A nanobody against a Vibrio 5'-nucleotidase

The site on this Vibrio 5'-nucleotidase poses a problem of mixed chemistry. Two helical stretches and the neighbouring loop and strands place methionine, isoleucine and phenylalanine among charged and polar side chains. A binder has to cover the nonpolar groups without depriving the polar ones of partners.

The target sequence, possibly one domain of the enzyme, is: RLYYRDSNVGNLVADMMREAAKADVGMISSGSIRVDLNKGPVTMENIMDLFPFTDKLSVVKLNGAQLKELLEYSYTLPYGLAQFSGIEARYDNAKPQGKRLLSLNVNGKPVNDSQSYKVATYSYAASGGDGYHVFEKGTFESQGDSVTQVLIDQFKAKKDVIVPALGRQVDVSVKE

The starting nanobody is: EVQLVESGGGLVQAGGSLRLSCVASGITVRTNLMAWYRQPPGNERDWVATIYEDDTYYADSVKGRFTVSRDNAKNTLYLQMNSLEPEDTATYYCWDGTNNIWGQGTLVTVSS

The two are predicted to dock like this:
Amino acid sequence: RLYYRDSNVGNLVADMMREAAKADVGMISSGSIRVDLNKGPVTMENIMDLFPFTDKLSVVKLNGAQLKELLEYSYTLPYGLAQFSGIEARYDNAKPQGKRLLSLNVNGKPVNDSQSYKVATYSYAASGGDGYHVFEKGTFESQGDSVTQVLIDQFKAKKDVIVPALGRQVDVSVKE
Amino acid sequence: EVQLVESGGGLVQAGGSLRLSCVASGITVRTNLMAWYRQPPGNERDWVATIYEDDTYYADSVKGRFTVSRDNAKNTLYLQMNSLEPEDTATYYCWDGTNNIWGQGTLVTVSS
Repeated sequence: RLYYRDSNVGNLVADMMREAAKADVGMISSGSIRVDLNKGPVTMENIMDLFPFTDKLSVVKLNGAQLKELLEYSYTLPYGLAQFSGIEARYDNAKPQGKRLLSLNVNGKPVNDSQSYKVATYSYAASGGDGYHVFEKGTFESQGDSVTQVLIDQFKAKKDVIVPALGRQVDVSVKE
Repeated sequence: EVQLVESGGGLVQAGGSLRLSCVASGITVRTNLMAWYRQPPGNERDWVATIYEDDTYYADSVKGRFTVSRDNAKNTLYLQMNSLEPEDTATYYCWDGTNNIWGQGTLVTVSS
């Protein structure tokens, strides 16, 4: 069930990656996320229990059309959609593959197909791994420390890390 | 060759103590994010303790009983385990989080 919608843990990890990279969008695979966190403060144990995020933090530039392609691919994943920071998406899982994304905002503005966006993600995906071949079409910008090291650094630098809310990715085919 | 080798495991009675060592070669532990994990029989690997930039962090289940430390002269990471309980029974692994290198583990068995 968690694999088929956004999760507060996925949102947290994507936020920390996006902020550390100073990117427009953060992305992490849902495959490492098993259980949402309780509302409220995040602990170091919560972060260390997400292990392993041993891939390196990578930044790839995608244009808006490629970003849409990225989200469309994530809707097909058997273990659940990728988790994002810096976006708001509405999609319809009842529609054919490739036609599911209905709207996408990046940092509060509708995505522009020709605009370039910096996407922070893990190095395996950035190289086209896990089926994320869209990143091969983008422009590689940088690679940094492991995602785990980034999370620890972000946790130490931030005051009162709070579990983020759900709702970044909404499947309109599902009645609430 | 980069290698982490754990030692110091064994059989101990509940309430007892053990000190685990993790000797590093090919890297220096003082410059890396280092942690201890444990894998109880039939279960997934659980985080135990981390040392990074002279800060130490502990899982709630071991806080107050376990102490992580390092000796840079010996290039060695330690886990001092006090007041051991049967639920601490596990294979304990040393992890270099900067390079993603694991040791082979050392078995700790705590009998009641």

Numbering runs sequentially along each chain and follows no antibody scheme. All structures and outcomes here are computed by structure prediction, and none is measured in an assay. Each candidate is made from the working design, the best so far, and compared with it.

The first candidate, Y52F/W95M/G97A, is predicted to be severely damaging. In the starting binder, Tyr52 of CDR2 hydrogen-bonds to target Gln149 and Asp153 and lies against Ile152 and Lys156. In CDR3, Trp95 rests on target Phe51 and Thr148, and Gly97 grazes Ser146. The candidate has no reliable placement on the target. Losing a hydroxyl and a broad ring could both matter, but the effects cannot be separated.

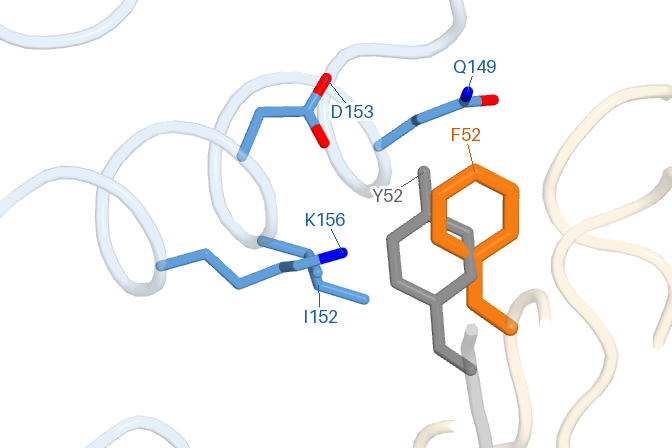
Y52F beside target Gln149, Ile152, Asp153 and Lys156, with the old side chain gray, the new one orange and the target blue. Throughout, dashed lines are the polar contacts of just the one model drawn; the text goes by what most predictions agree on, which may be fewer bonds.

With W95T, predicted affinity falls. The small threonine keeps no steady contact where the indole reached target Phe51 and Thr148. Binder Leu33 picks up Thr148 and Trp47 gains a backbone hydrogen bond to Asp49, but the Tyr52 bond to Asp153 and the Glu53 salt bridge to Lys156 disappear. The large ring may therefore help position the rest of the binder.

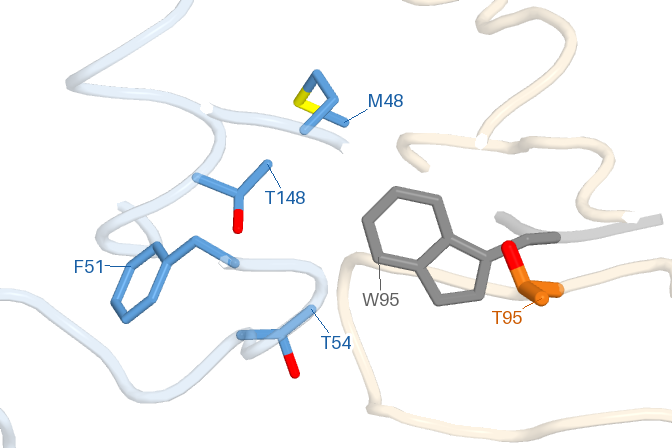
W95T with target Met48, Phe51, Thr54 and Thr148.

N100F, in CDR3, is predicted to be highly damaging. Binder Asn100 touches and hydrogen-bonds to target Thr54, whereas the phenylalanine variant yields no dependable complex. A phenyl ring cannot make that bond, and in this setting it apparently finds nothing to compensate.

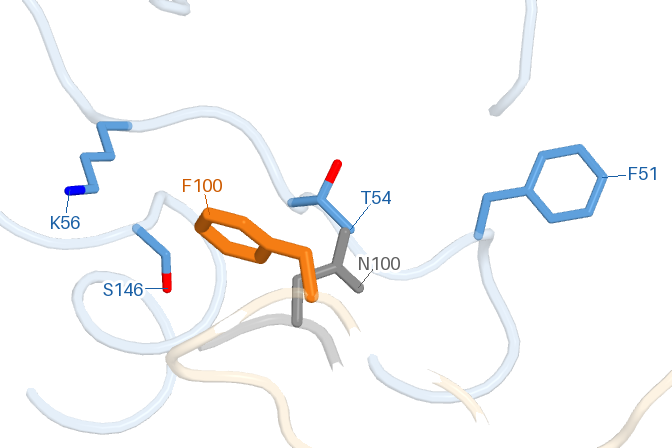
N100F with target Phe51, Thr54, Lys56 and Ser146.

L33F, in CDR1, is predicted to be tolerated, with little net change. Leucine lies against target Gln149 and Ile152, and phenylalanine against Met48 and Ile152. Binder Tyr37 and Trp95 also reach Met48, and Tyr52 gains a backbone hydrogen bond to Lys156, while Asn100 loses its bond to Thr54. Gains and losses seem to cancel, and the starting sequence remains the working design.

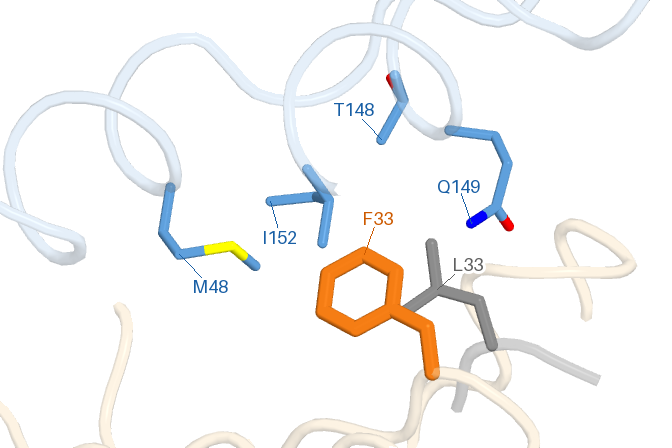
L33F with target Met48, Thr148, Gln149 and Ile152.

Predicted affinity rises with L33F/T50I/N100F, which becomes the working design. The binder shifts on the target. Phe33 now covers target Thr148 and Gln149. In CDR2, Ile50 presses against Met48, a nonpolar partner that threonine only brushed. Phe100 trades the Thr54 hydrogen bond for contact with Asp55, Lys56 and Ser146. In the binder's framework, Tyr37 leaves Phe51 and hydrogen-bonds to the backbone of target Phe53, and Trp47 bonds to the backbone of Met48.

Neither phenylalanine helps alone, so the new pose may be what gives Phe100 a useful seat. T50I is not tested alone, and the credit belongs to the combination.

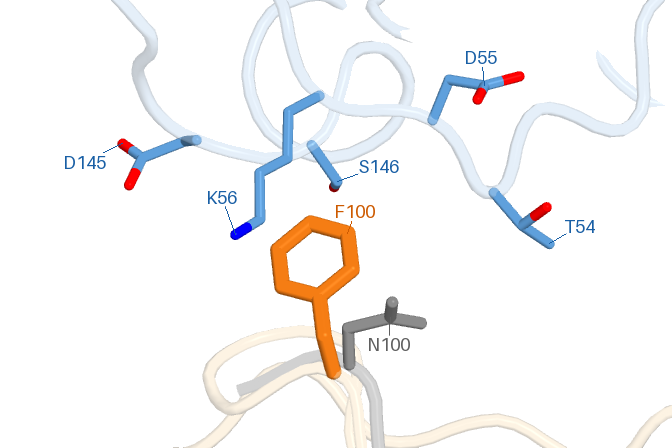
N100F with target Thr54, Asp55, Lys56, Asp145 and Ser146, the old binder laid onto the new pose.

W95R sends predicted affinity sharply down. In the shifted pose, binder Trp95 lies on target Thr54, and with arginine no convincing complex forms. A flexible, charged chain is probably a poor replacement for a rigid aromatic face.

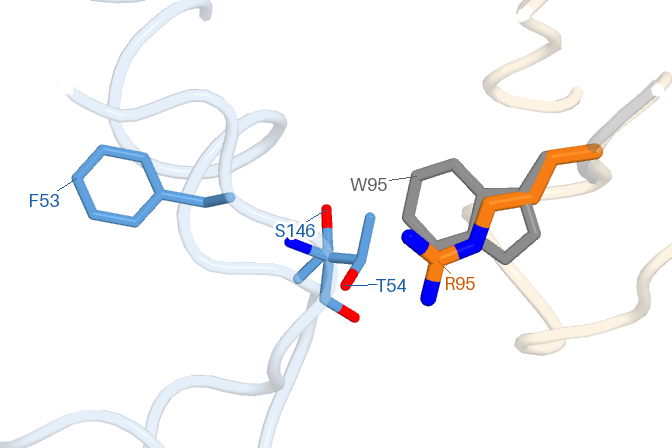
W95R laid onto the earlier pose, with target Phe53, Thr54 and Ser146.

F33R/Y52F/F100K is predicted to be very damaging. It puts positive charges in place of the rings covering target Thr148 and Gln149 and the patch around Lys56, and removes the hydroxyl of binder Tyr52, which bonds to Gln149 and Asp153. The pose becomes uncertain, and any of the three substitutions could contribute.

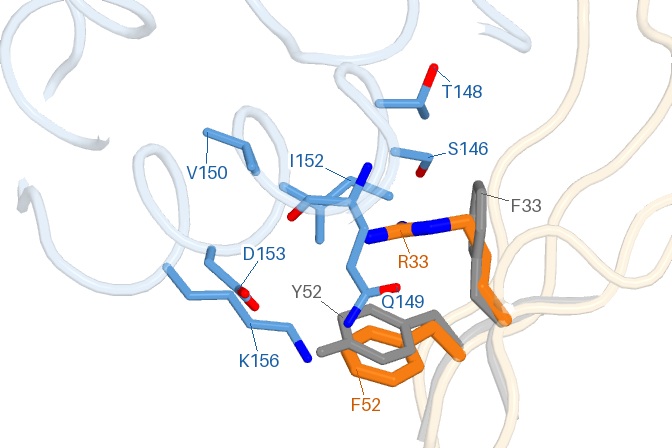
F33R and Y52F laid onto the earlier pose, with target Ser146, Thr148, Gln149, Val150, Ile152, Asp153 and Lys156.

For Y57N, in CDR2, predicted affinity falls steeply. Binder Tyr57 spans target Met44, Glu45 and Ile152, touching both helical stretches. The asparagine variant cannot be placed with confidence, which suggests that a short polar side chain cannot cover this largely nonpolar patch.

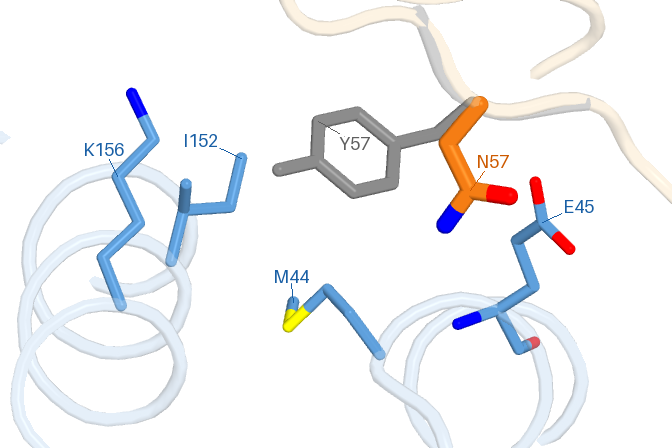
Y57N laid onto the earlier pose, with target Met44, Glu45, Ile152 and Lys156.

Y52N is predicted to be damaging. Tyrosine lies along target Gln149 and Ile152 and hydrogen-bonds to Gln149 and Asp153, whereas asparagine only skims Gln149, Ile152 and Lys156. An amide can form hydrogen bonds, but here it seems to lack both the reach and the surface of the ring.

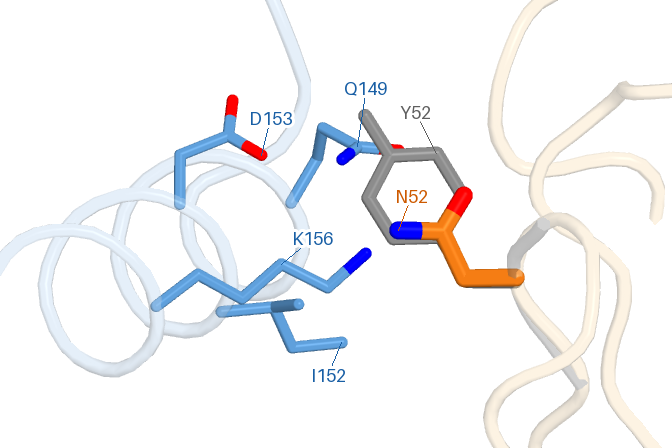
Y52N with target Gln149, Ile152, Asp153 and Lys156.

F100K brings a large fall in predicted affinity. Binder Phe100 rests on target Asp55, Lys56 and Ser146, and with lysine the binder finds no settled position. Despite the nearby aspartate, losing the ring and bringing a positive charge toward Lys56 appear to be a poor exchange.

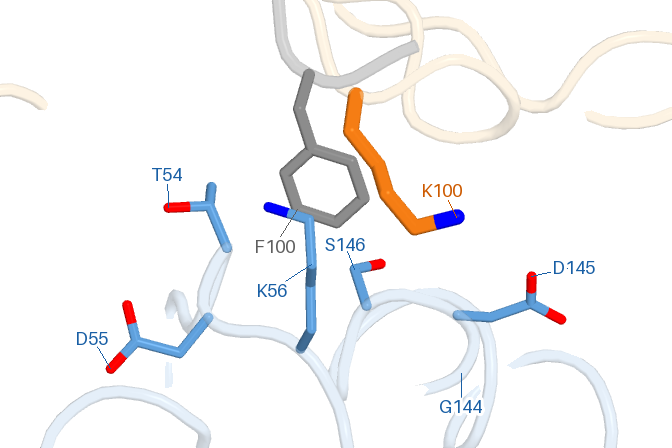
F100K with target Thr54, Asp55, Lys56, Gly144, Asp145 and Ser146.

T31I, in CDR1, is predicted to be advantageous and is carried into the working design. Neither threonine nor isoleucine makes steady contact with the target, and binder Tyr52 loses its hydrogen bond to target Gln149. The contacts do not explain the gain, although an effect on loop shape is possible.

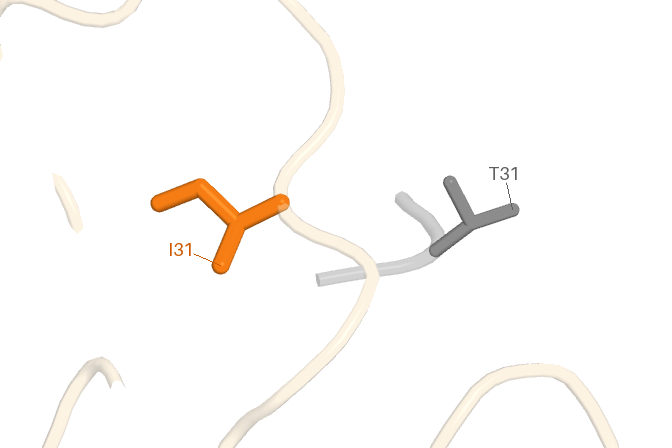
T31I, the old binder laid onto the new pose, with no target residue close enough to draw.

With D55Y/G97I/F100M, predicted affinity drops heavily. The binder gives up the salt bridge from its Asp55 in CDR2 to target Lys156, gains a branched side chain beside Ser146, and loses the ring resting on Lys56 and Ser146. No trustworthy pose remains, and lost charge, crowding and poorer packing are all plausible causes.

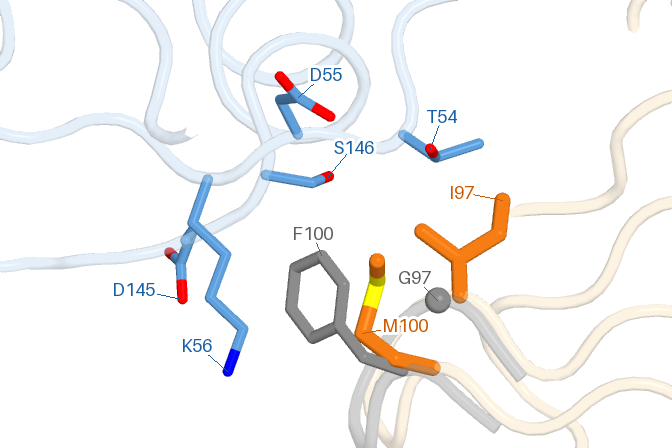
F100M and G97I with target Thr54, Asp55, Lys56, Asp145 and Ser146.

F33I/A59S/W95Y is predicted to be strongly damaging. Each new residue keeps its predecessor's partners: Ile33 meets target Thr148 and Gln149, Ser59 in CDR2 grazes Asp49, and Tyr95 lies on Thr54. Elsewhere, binder Tyr52 loses Asp153, Trp47 loses Pro52, and Asp60 comes close to the like charge of target Asp49. The smaller side chains at 33 and 95 may alter the wider fit, though no substitution is isolated.

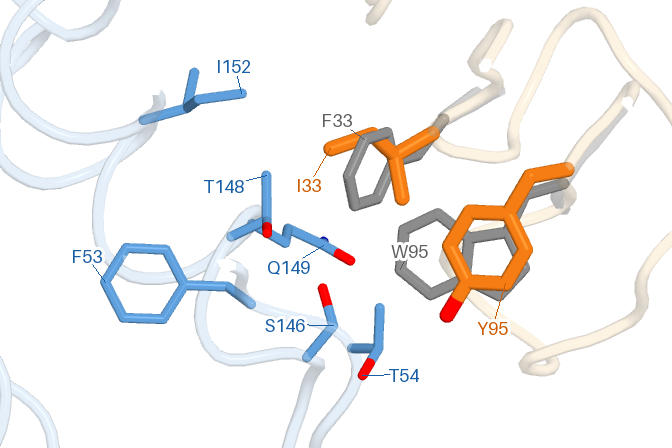
F33I and W95Y with target Phe53, Thr54, Ser146, Thr148, Gln149 and Ile152.

Predicted affinity falls a long way with G97R. Binder Gly97 just reaches target Ser146, and the arginine variant has no well-defined pose. There may be little room for a long charged side chain, or CDR3 may need the backbone freedom of glycine.

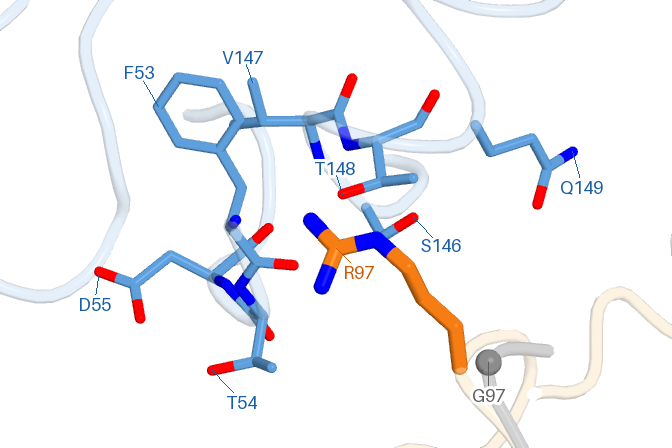
G97R laid onto the earlier pose, with target Phe53, Thr54, Asp55, Ser146, Val147, Thr148 and Gln149.

The candidate F33N/Y52F/T56P is predicted to be severely damaging. It removes the ring over target Thr148 and Gln149 and the hydroxyl bonded to Asp153, and puts proline in CDR2 where threonine lightly touched Glu45. The complex is no longer reliably modelled. Proline could distort the loop, but its share of the loss is unknown.

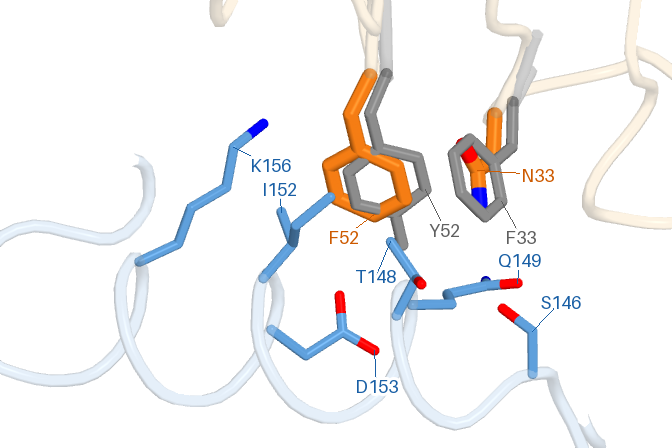
Y52F and F33N with target Ser146, Thr148, Gln149, Ile152, Asp153 and Lys156.

Y52P/E53I/F100G lowers predicted affinity greatly. Binder Tyr52 had engaged target Gln149, Ile152 and Asp153, Glu53 in CDR2 had paired with Lys156, and Phe100 had covered Lys56 and Ser146. None of the replacements offers the same chemistry, which probably explains why no credible pose emerges.

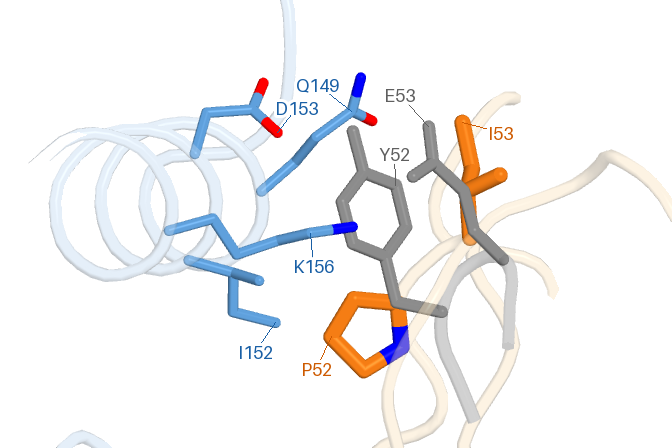
Y52P and E53I laid onto the earlier pose, with target Gln149, Ile152, Asp153 and Lys156.

The best design overall carries T31I/L33F/T50I/N100F. It has a confidently modelled interface and a predicted affinity far above that of the start.

Its sequence is: EVQLVESGGGLVQAGGSLRLSCVASGITVRINFMAWYRQPPGNERDWVAIIYEDDTYYADSVKGRFTVSRDNAKNTLYLQMNSLEPEDTATYYCWDGTNFIWGQGTLVTVSS

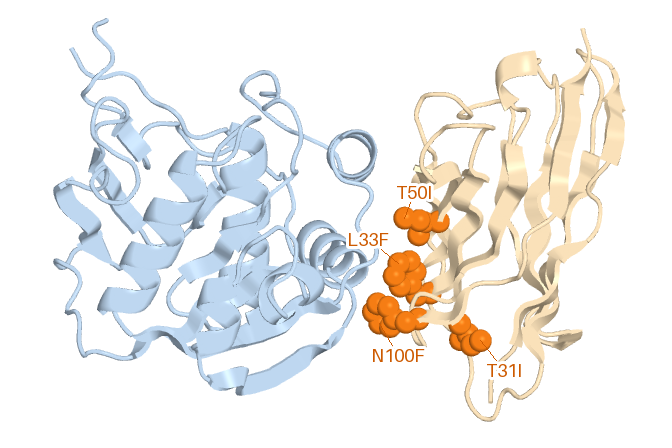
The whole final complex, with the target pale blue, the binder pale orange and side chains that differ from the start as orange spheres.

The predictions favor a binder that spreads aromatic side chains across this site. Single substitutions support Tyr57 over target Met44 and Ile152, Tyr52 reaching Asp153, Trp95 on Thr54, and Phe100 against Lys56 and Ser146. Phe100 is favored in company with Phe33 over Thr148 and Gln149 and a nonpolar Ile50 on Met48. Ile31 helps for reasons the contacts do not reveal.

The modelled interface also uses polar pairs whose individual worth is untested. Binder Glu53 and Asp55 meet target Lys156, Lys63 meets Glu45, and framework Tyr37 and Trp47 hydrogen-bond to the target backbone. The predictions disfavor short polar replacements for the rings at 52, 57 and 95, and long positively charged side chains at 95, 97 and 100.